# Tuning a helical minibinder against a Bacillaceae restriction endonuclease

An arginine stands out at this site, offering a long aliphatic stem for nonpolar side chains and a charged tip for acidic ones. It belongs to the target, a restriction endonuclease from Bacillaceae (possibly just one domain of it), and the binder is a 71-residue minibinder. The structures and changes in binding described here are all computed, with none measured.

Target: MKWSGHDFEHFLAPLFETHGFKASVTQGSGDYGADLILKNRRKKYVVQAKCYSSNIGIAAVQQAVGAVNFYNANGAMVVTNRYFTKQAEKLAKANNVKLINRTELSDMICKYHRQRKRQLLEVEN

Starting binder: MLDMKKAKKIAEEALKLYIKEHGPKMGKYAVQGIFLYVLGQLGIEPSEEEEEELIKEIKKIAKRAIKEANQ

Backbone model:
Amino acid sequence: MKWSGHDFEHFLAPLFETHGFKASVTQGSGDYGADLILKNRRKKYVVQAKCYSSNIGIAAVQQAVGAVNFYNANGAMVVTNRYFTKQAEKLAKANNVKLINRTELSDMICKYHRQRKRQLLEVEN
Amino acid sequence: MLDMKKAKKIAEEALKLYIKEHGPKMGKYAVQGIFLYVLGQLGIEPSEEEEEELIKEIKKIAKRAIKEANQ
């Protein structure tokens, strides 16, 4: 069973919350280039979330860049369960877009799981 | 290099916790979530062949665990 794009955003939200963000999934997601809105202290980020079977190219970065102005955000991220092409990495660097690939996503999942496991053990005690 | 025996053990433990929290039923994201958890725990980058094999094994473990939980 694979993630759909919609399910992927809902999966990601609590992971980002474990990492210090307030996360919300956008209504009508994808229409304006953002699948999640993240906020920390004083900054807002738009996020493109791609759960594909292949590496992520420049189109996802371009969509994230476009979403910054539409949502009046301070920055953009692209998140995937795979990796980015070199061209996507170059474009993201040029536009200050944060990329979160499989390696970073796996680390986020491990942190979430540790916190969740601790919470479950506390309930049973 | 992927140690399949160790990877399967990690997947089994993660799946037990998943079933305890969500019941004996697999959500759309569960297999990929367990897969990524295993990679993070092992700190490895699998080959495409290793990824396919581990995903296959996670699906088998999940199917067995759901069957056993429903008995």

That arginine is the target's R102, initially met by binder F35, L36, L39 and E51. Each candidate carries mutations in the binder and is compared with the template, the best design up to that point.

## F35->V

Predicted affinity falls sharply with F35->V. In the template, this ring on binder helix 2 rests against the target's R102, whereas the candidate cannot be placed reliably. Valine is probably too short to cover the arginine.

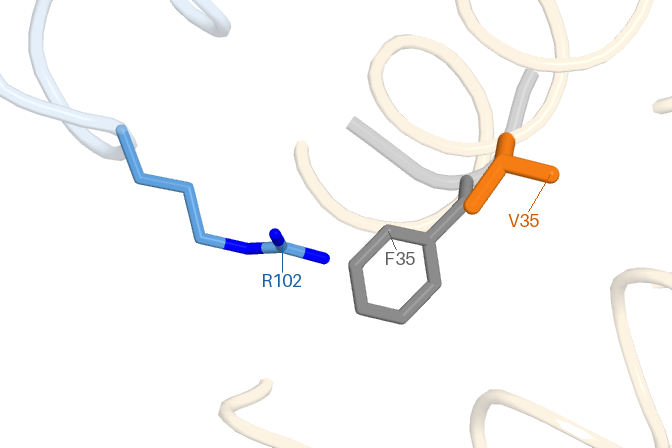
F35->V beside target R102, with the old side chain in gray, the new one in orange and target residues in blue. Each close-up shows one of several predicted models, with close polar atoms joined by dashes; only those that persist from model to model count as bonds in the text.

## L36->K/E51->D

The modelled interaction gets much weaker with L36->K/E51->D, and the pose becomes uncertain. L36 normally sits among target R102, L105 and I109, while E51 on helix 3 forms salt bridges with target R82 and R102. Either a positive charge in that greasy patch or a shortened acid could be responsible.

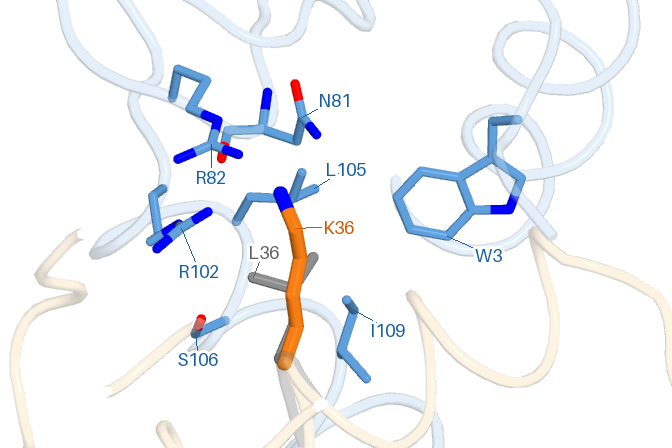
L36->K, overlaid on the template's pose, with target R102, L105, S106 and I109.

## L17->D/E51->S

L17->D/E51->S is expected to reduce affinity greatly. No dependable complex emerges. Aspartate replaces a helix 1 leucine that touches target K117, and serine removes the charge paired with the target's arginines; their effects cannot be separated.

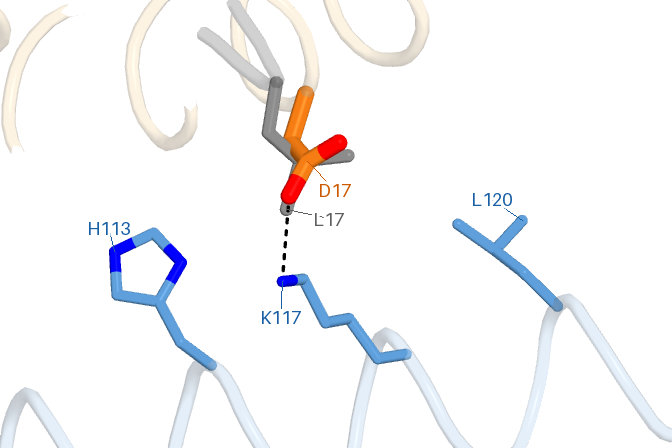
L17->D near target H113, K117 and L120.

## L17->F/L39->I

With L17->F/L39->I, predicted affinity rises. Where leucine meets only K117, F17 spreads across target H113, R116, K117 and L120, and I39 retains the contact with R102. Binder H22 also gains a hydrogen bond to target Y112, though binder K20 loses its salt bridge to E124. The broader nonpolar coverage plausibly helps, and both mutations enter the template.

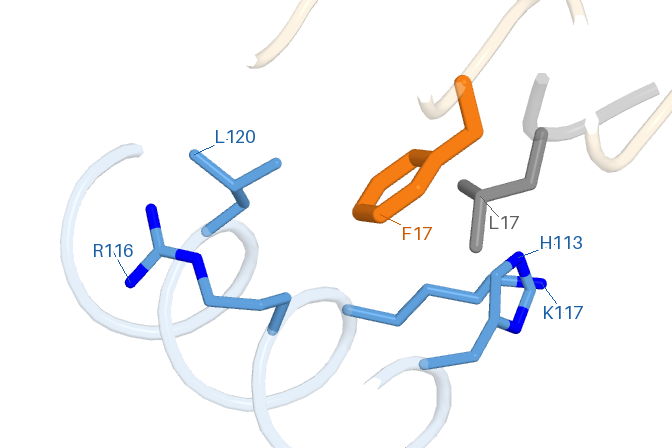
L17->F against target H113, R116, K117 and L120.

## Y29->L/Q32->S

The modelled interaction gets weaker with Y29->L/Q32->S. On helix 2, Y29 spans target D7, H10 and F11, but leucine reaches only D7. Serine gives up Q32's contacts with target F8, C51 and N81 in favor of M1 and W3. A new hydrogen bond to W3 apparently does not make up for the smaller side chains.

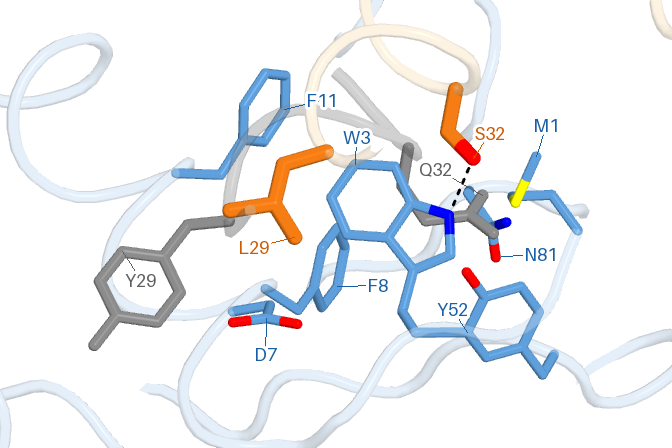
Q32->S and Y29->L near target W3, D7, F8, F11 and N81.

## F17->I/I39->L

F17->I/I39->L is expected to reduce affinity. I17 only grazes target H113, leaving most of the ring's footprint bare, and L39 just brushes R102 and S106. Both positions stay hydrophobic, which suggests that shape matters too.

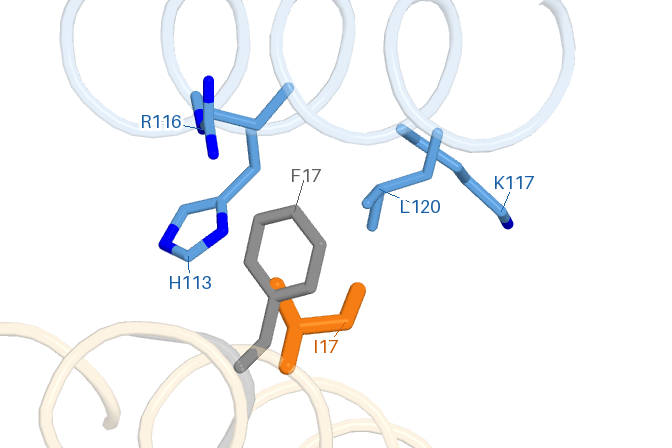
F17->I beside target H113, R116, K117 and L120.

## F17->P/L36->G

Predicted affinity drops steeply for F17->P/L36->G, and the binder's placement is unclear. The pair removes the ring lying along target H113 to L120 and the leucine nestled by L105 and I109. Proline and glycine also tend to destabilize helices, so the fold itself may suffer.

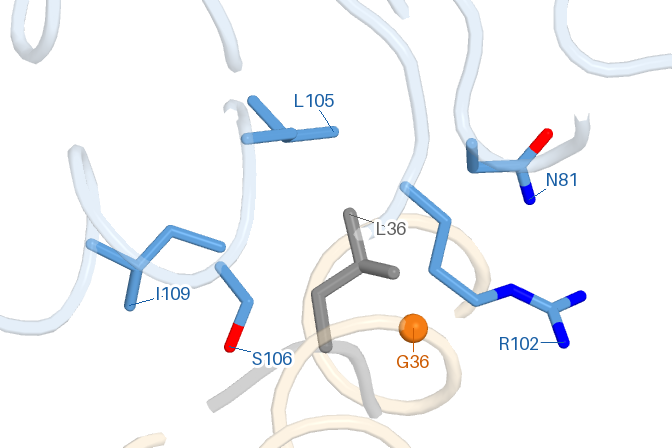
L36->G with target N81, R102, L105, S106 and I109.

## F17->E

On its own, F17->E makes the modelled interaction weaker. An acid might seem suited to target R116 and K117, yet it only hydrogen-bonds to H113, and the binder shifts. This patch seems to reward covering those side chains more than offering them an opposite charge.

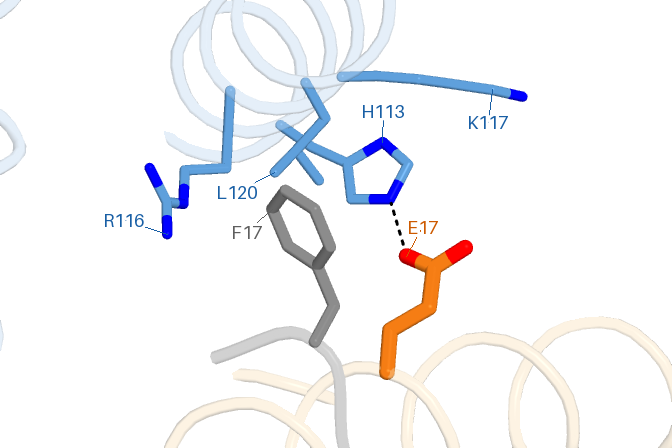
F17->E near target H113, R116, K117 and L120.

## Y37->W/E51->D

Y37->W/E51->D is expected to reduce affinity substantially, leaving no trustworthy pose. Y37, on helix 2, lies against target I109, C110 and H113, where tryptophan may be too bulky. Aspartate may equally fall short of the target arginines that E51 reaches.

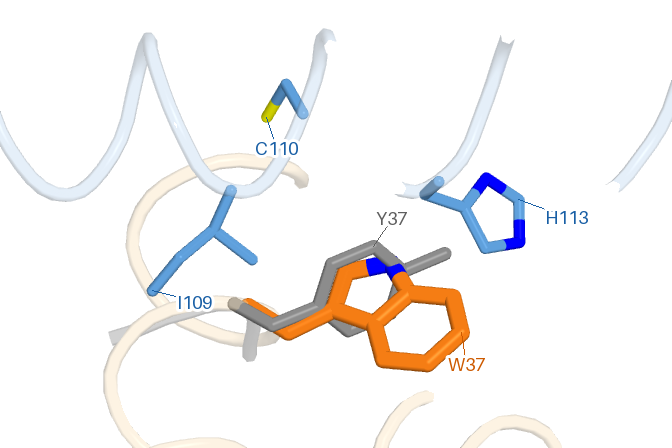
Y37->W beside target I109, C110 and H113.

## E45->I/A62->E

Predicted affinity falls with E45->I/A62->E. From the loop after helix 2, E45 hydrogen-bonds to target Y83 and pairs with R102, neither of which isoleucine can do. On helix 3, A62's faint contact with target M1 and W3 disappears too, and the pose moves.

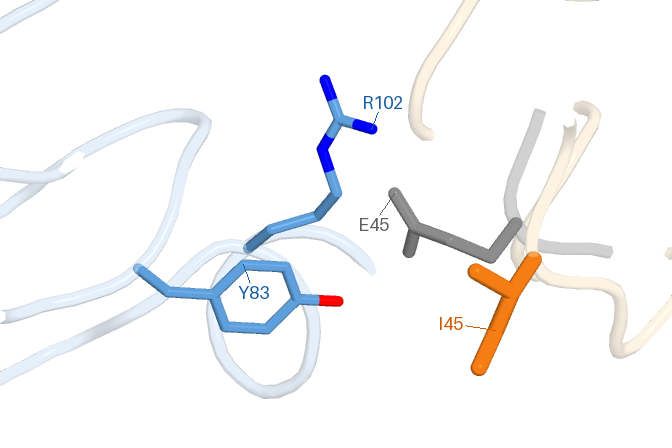
E45->I near target Y83 and R102.

## E21->L/Y37->F

E21->L/Y37->F is expected to enhance affinity. On helix 1, L21 trades a salt bridge with target R116 for nonpolar contact with the same residue. F37 keeps tyrosine's neighbors, target I109, C110 and H113, and binder K20 regains its salt bridge to E124. Having fewer polar groups to bury may help, though neither mutation is isolated. Both carry forward.

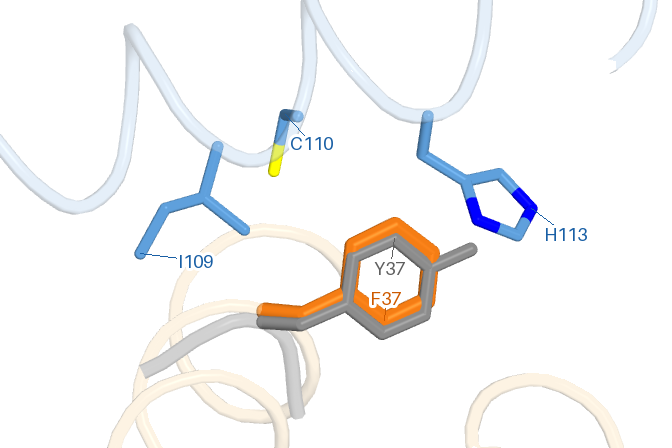
Y37->F against target I109, C110 and H113.

## F17->H/K28->Y

For F17->H/K28->Y, the modelled interaction gets far weaker. The smaller, more polar histidine retains only target L120 from phenylalanine's contacts. Position 28, on helix 2, switches from resting against target W3 to a backbone hydrogen bond with it. Lost coverage at 17 would fit the earlier candidates, but Y28 may contribute.

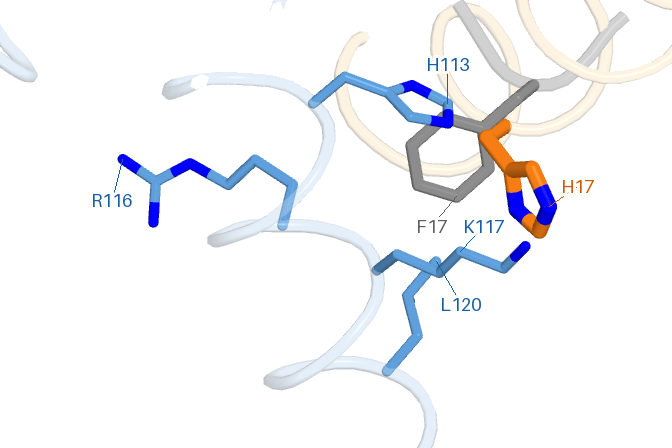
F17->H near target H113, R116, K117 and L120.

## Q32->M

Predicted affinity rises with the single mutation Q32->M. Methionine gives up glutamine's hydrogen bond to target N81 but still touches N81, F8, C51 and Y52, and adds W3. A long, flexible, nonpolar side chain appears to suit this largely aromatic pocket. M32 joins the template.

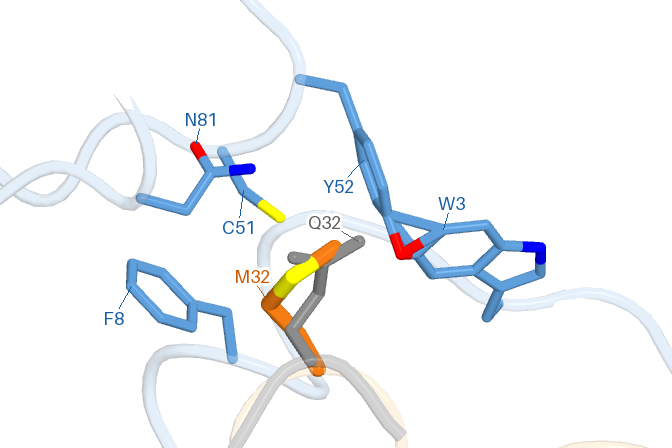
Q32->M among target W3, F8, C51, Y52 and N81.

## Y18->R/L36->I

Y18->R/L36->I is expected to reduce affinity markedly. On helix 1, R18 keeps tyrosine's contact with target Y112 and adds F11. I36 loses target R102 and the backbone hydrogen bond to S106, while binder F35 also leaves R102. Isoleucine's branching may unseat this stretch, although the new charge at 18 could share the blame.

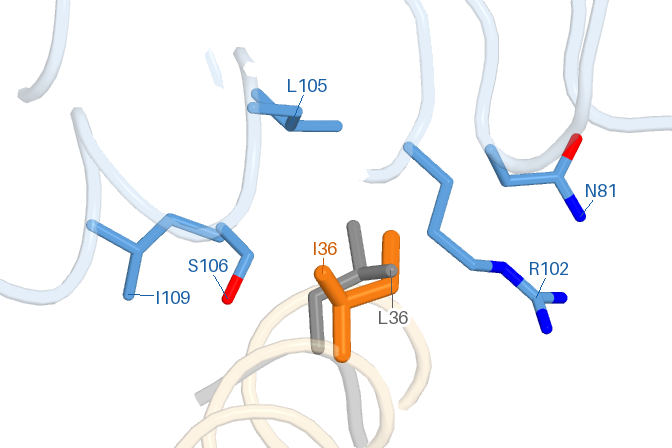
L36->I with target N81, R102, L105, S106 and I109.

## F35->Q/E45->Y

The modelled interaction gets considerably weaker with F35->Q/E45->Y. Neither new side chain holds a lasting contact, so target R102 loses both F35's ring and E45's charge, and Y83 loses its hydrogen bond. Binder I39 comes away from R102 as well.

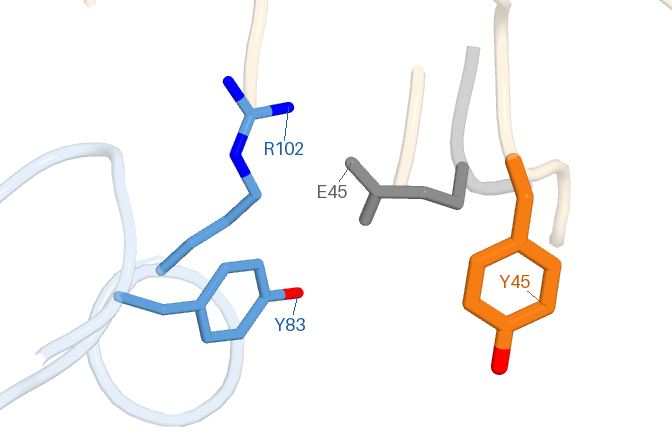
E45->Y near target Y83 and R102.

## Y29->F/F35->W

Predicted affinity falls a long way with Y29->F/F35->W. F29 moves from target D7 and H10 to F11, which binder M26 and A30 no longer touch. W35 still meets R102, so the contacts do not fully explain so large a drop.

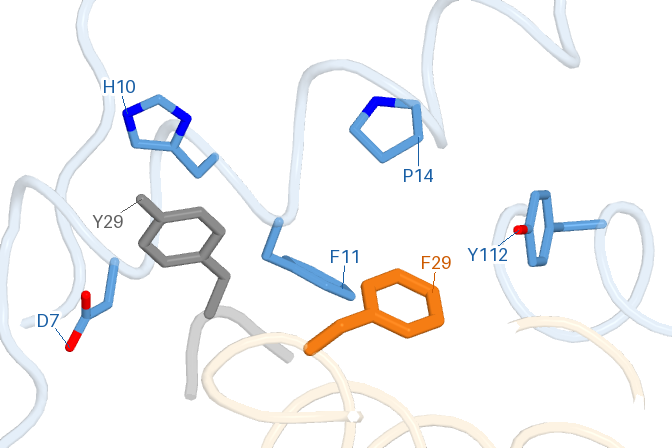
Y29->F with target D7, H10, F11, P14 and Y112.

## F35->Q/F37->Y

F35->Q/F37->Y is expected to reduce affinity heavily. Y37 keeps phenylalanine's contacts and adds a hydrogen bond to target H113, but Q35 again fails to hold R102. Binder I39 and E45 also lose their contact with R102 and hydrogen bond to Y83, respectively. Since earlier templates tolerate Y37, Q35 is the likelier main cause.

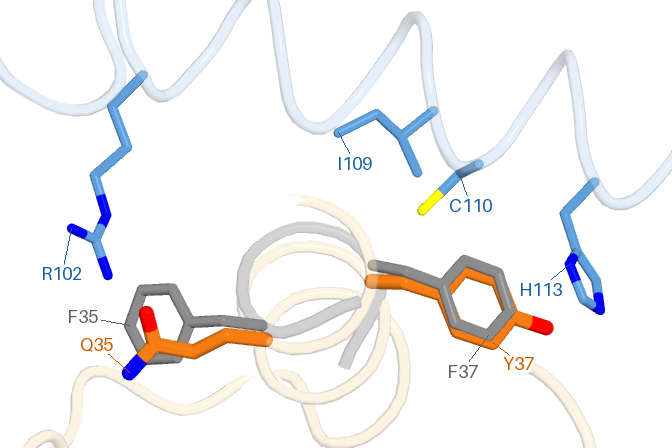
F37->Y and F35->Q near target R102, I109, C110 and H113.

## F17->E/E51->I

With F17->E/E51->I, the modelled interaction gets much weaker and no convincing arrangement remains. The pair removes both the ring over target H113 to L120 and the acid bridging R82 and R102. F17->E alone costs less, which implicates E51->I, although the templates differ.

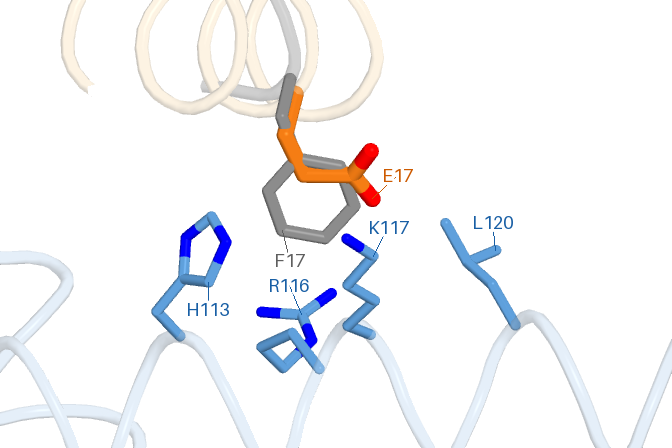
F17->E, overlaid on the template's pose, with target H113, R116, K117 and L120.

## F17->W/L36->H

Predicted affinity drops sharply for F17->W/L36->H. Tryptophan leaves target H113 and R116, keeping K117 and L120 and reaching L121. H36 hydrogen-bonds to target S106 but loses N81 and L105. Binder Y18 and H22 both give up their holds on target Y112, suggesting that helix 1 is displaced.

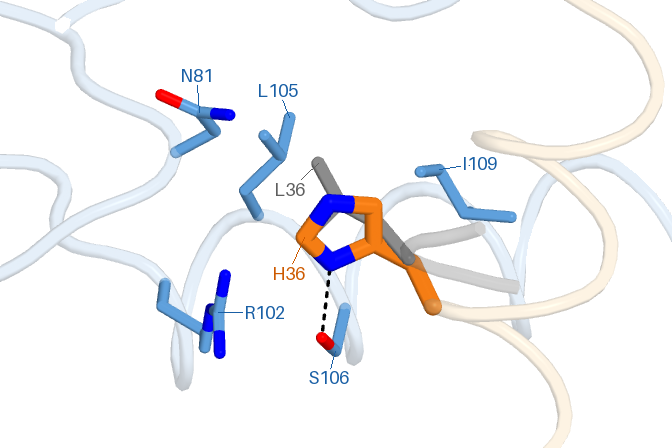
L36->H beside target N81, R102, L105, S106 and I109.

## The resulting design

The best design combines L17->F/E21->L/Q32->M/Y37->F/L39->I. Its predicted affinity is far above that of the start, and its interface is modelled with confidence.

Final binder: MLDMKKAKKIAEEALKFYIKLHGPKMGKYAVMGIFLFVIGQLGIEPSEEEEEELIKEIKKIAKRAIKEANQ

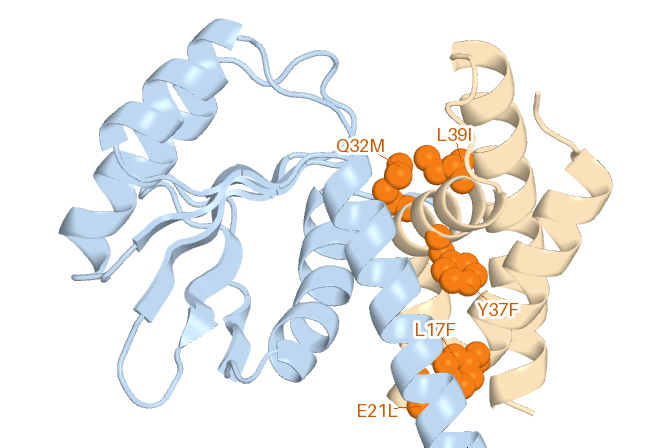
The final complex, with the target in pale blue, the binder in pale orange and the changed side chains as orange spheres.

## What this target wants from a binder

The predictions favor well-fitted nonpolar side chains across the middle of the interface. Binder F17 covers target H113, R116, K117 and L120, M32 fills the pocket by W3, F8 and Y52, and L36 and F37 sit around I109. Binder L21 and I39 are compatible additions, though neither is tested alone.

Around target R102, they favor phenylalanine at binder position 35 and glutamates at 45 and 51, which also reach Y83 and R82, respectively. Tyrosine remains the preferred choice at binder 29, beside target D7 and H10. The evidence for 29, 36, 45 and 51 comes only from paired mutations.

The models argue against shrinking F35, putting an acid at 17, or shortening or neutralizing E51. Extra bulk is no shortcut either, since every candidate with tryptophan at 17, 35 or 37 is predicted to bind much more weakly. Nor does a new hydrogen bond appear to repay the loss of close nonpolar contact.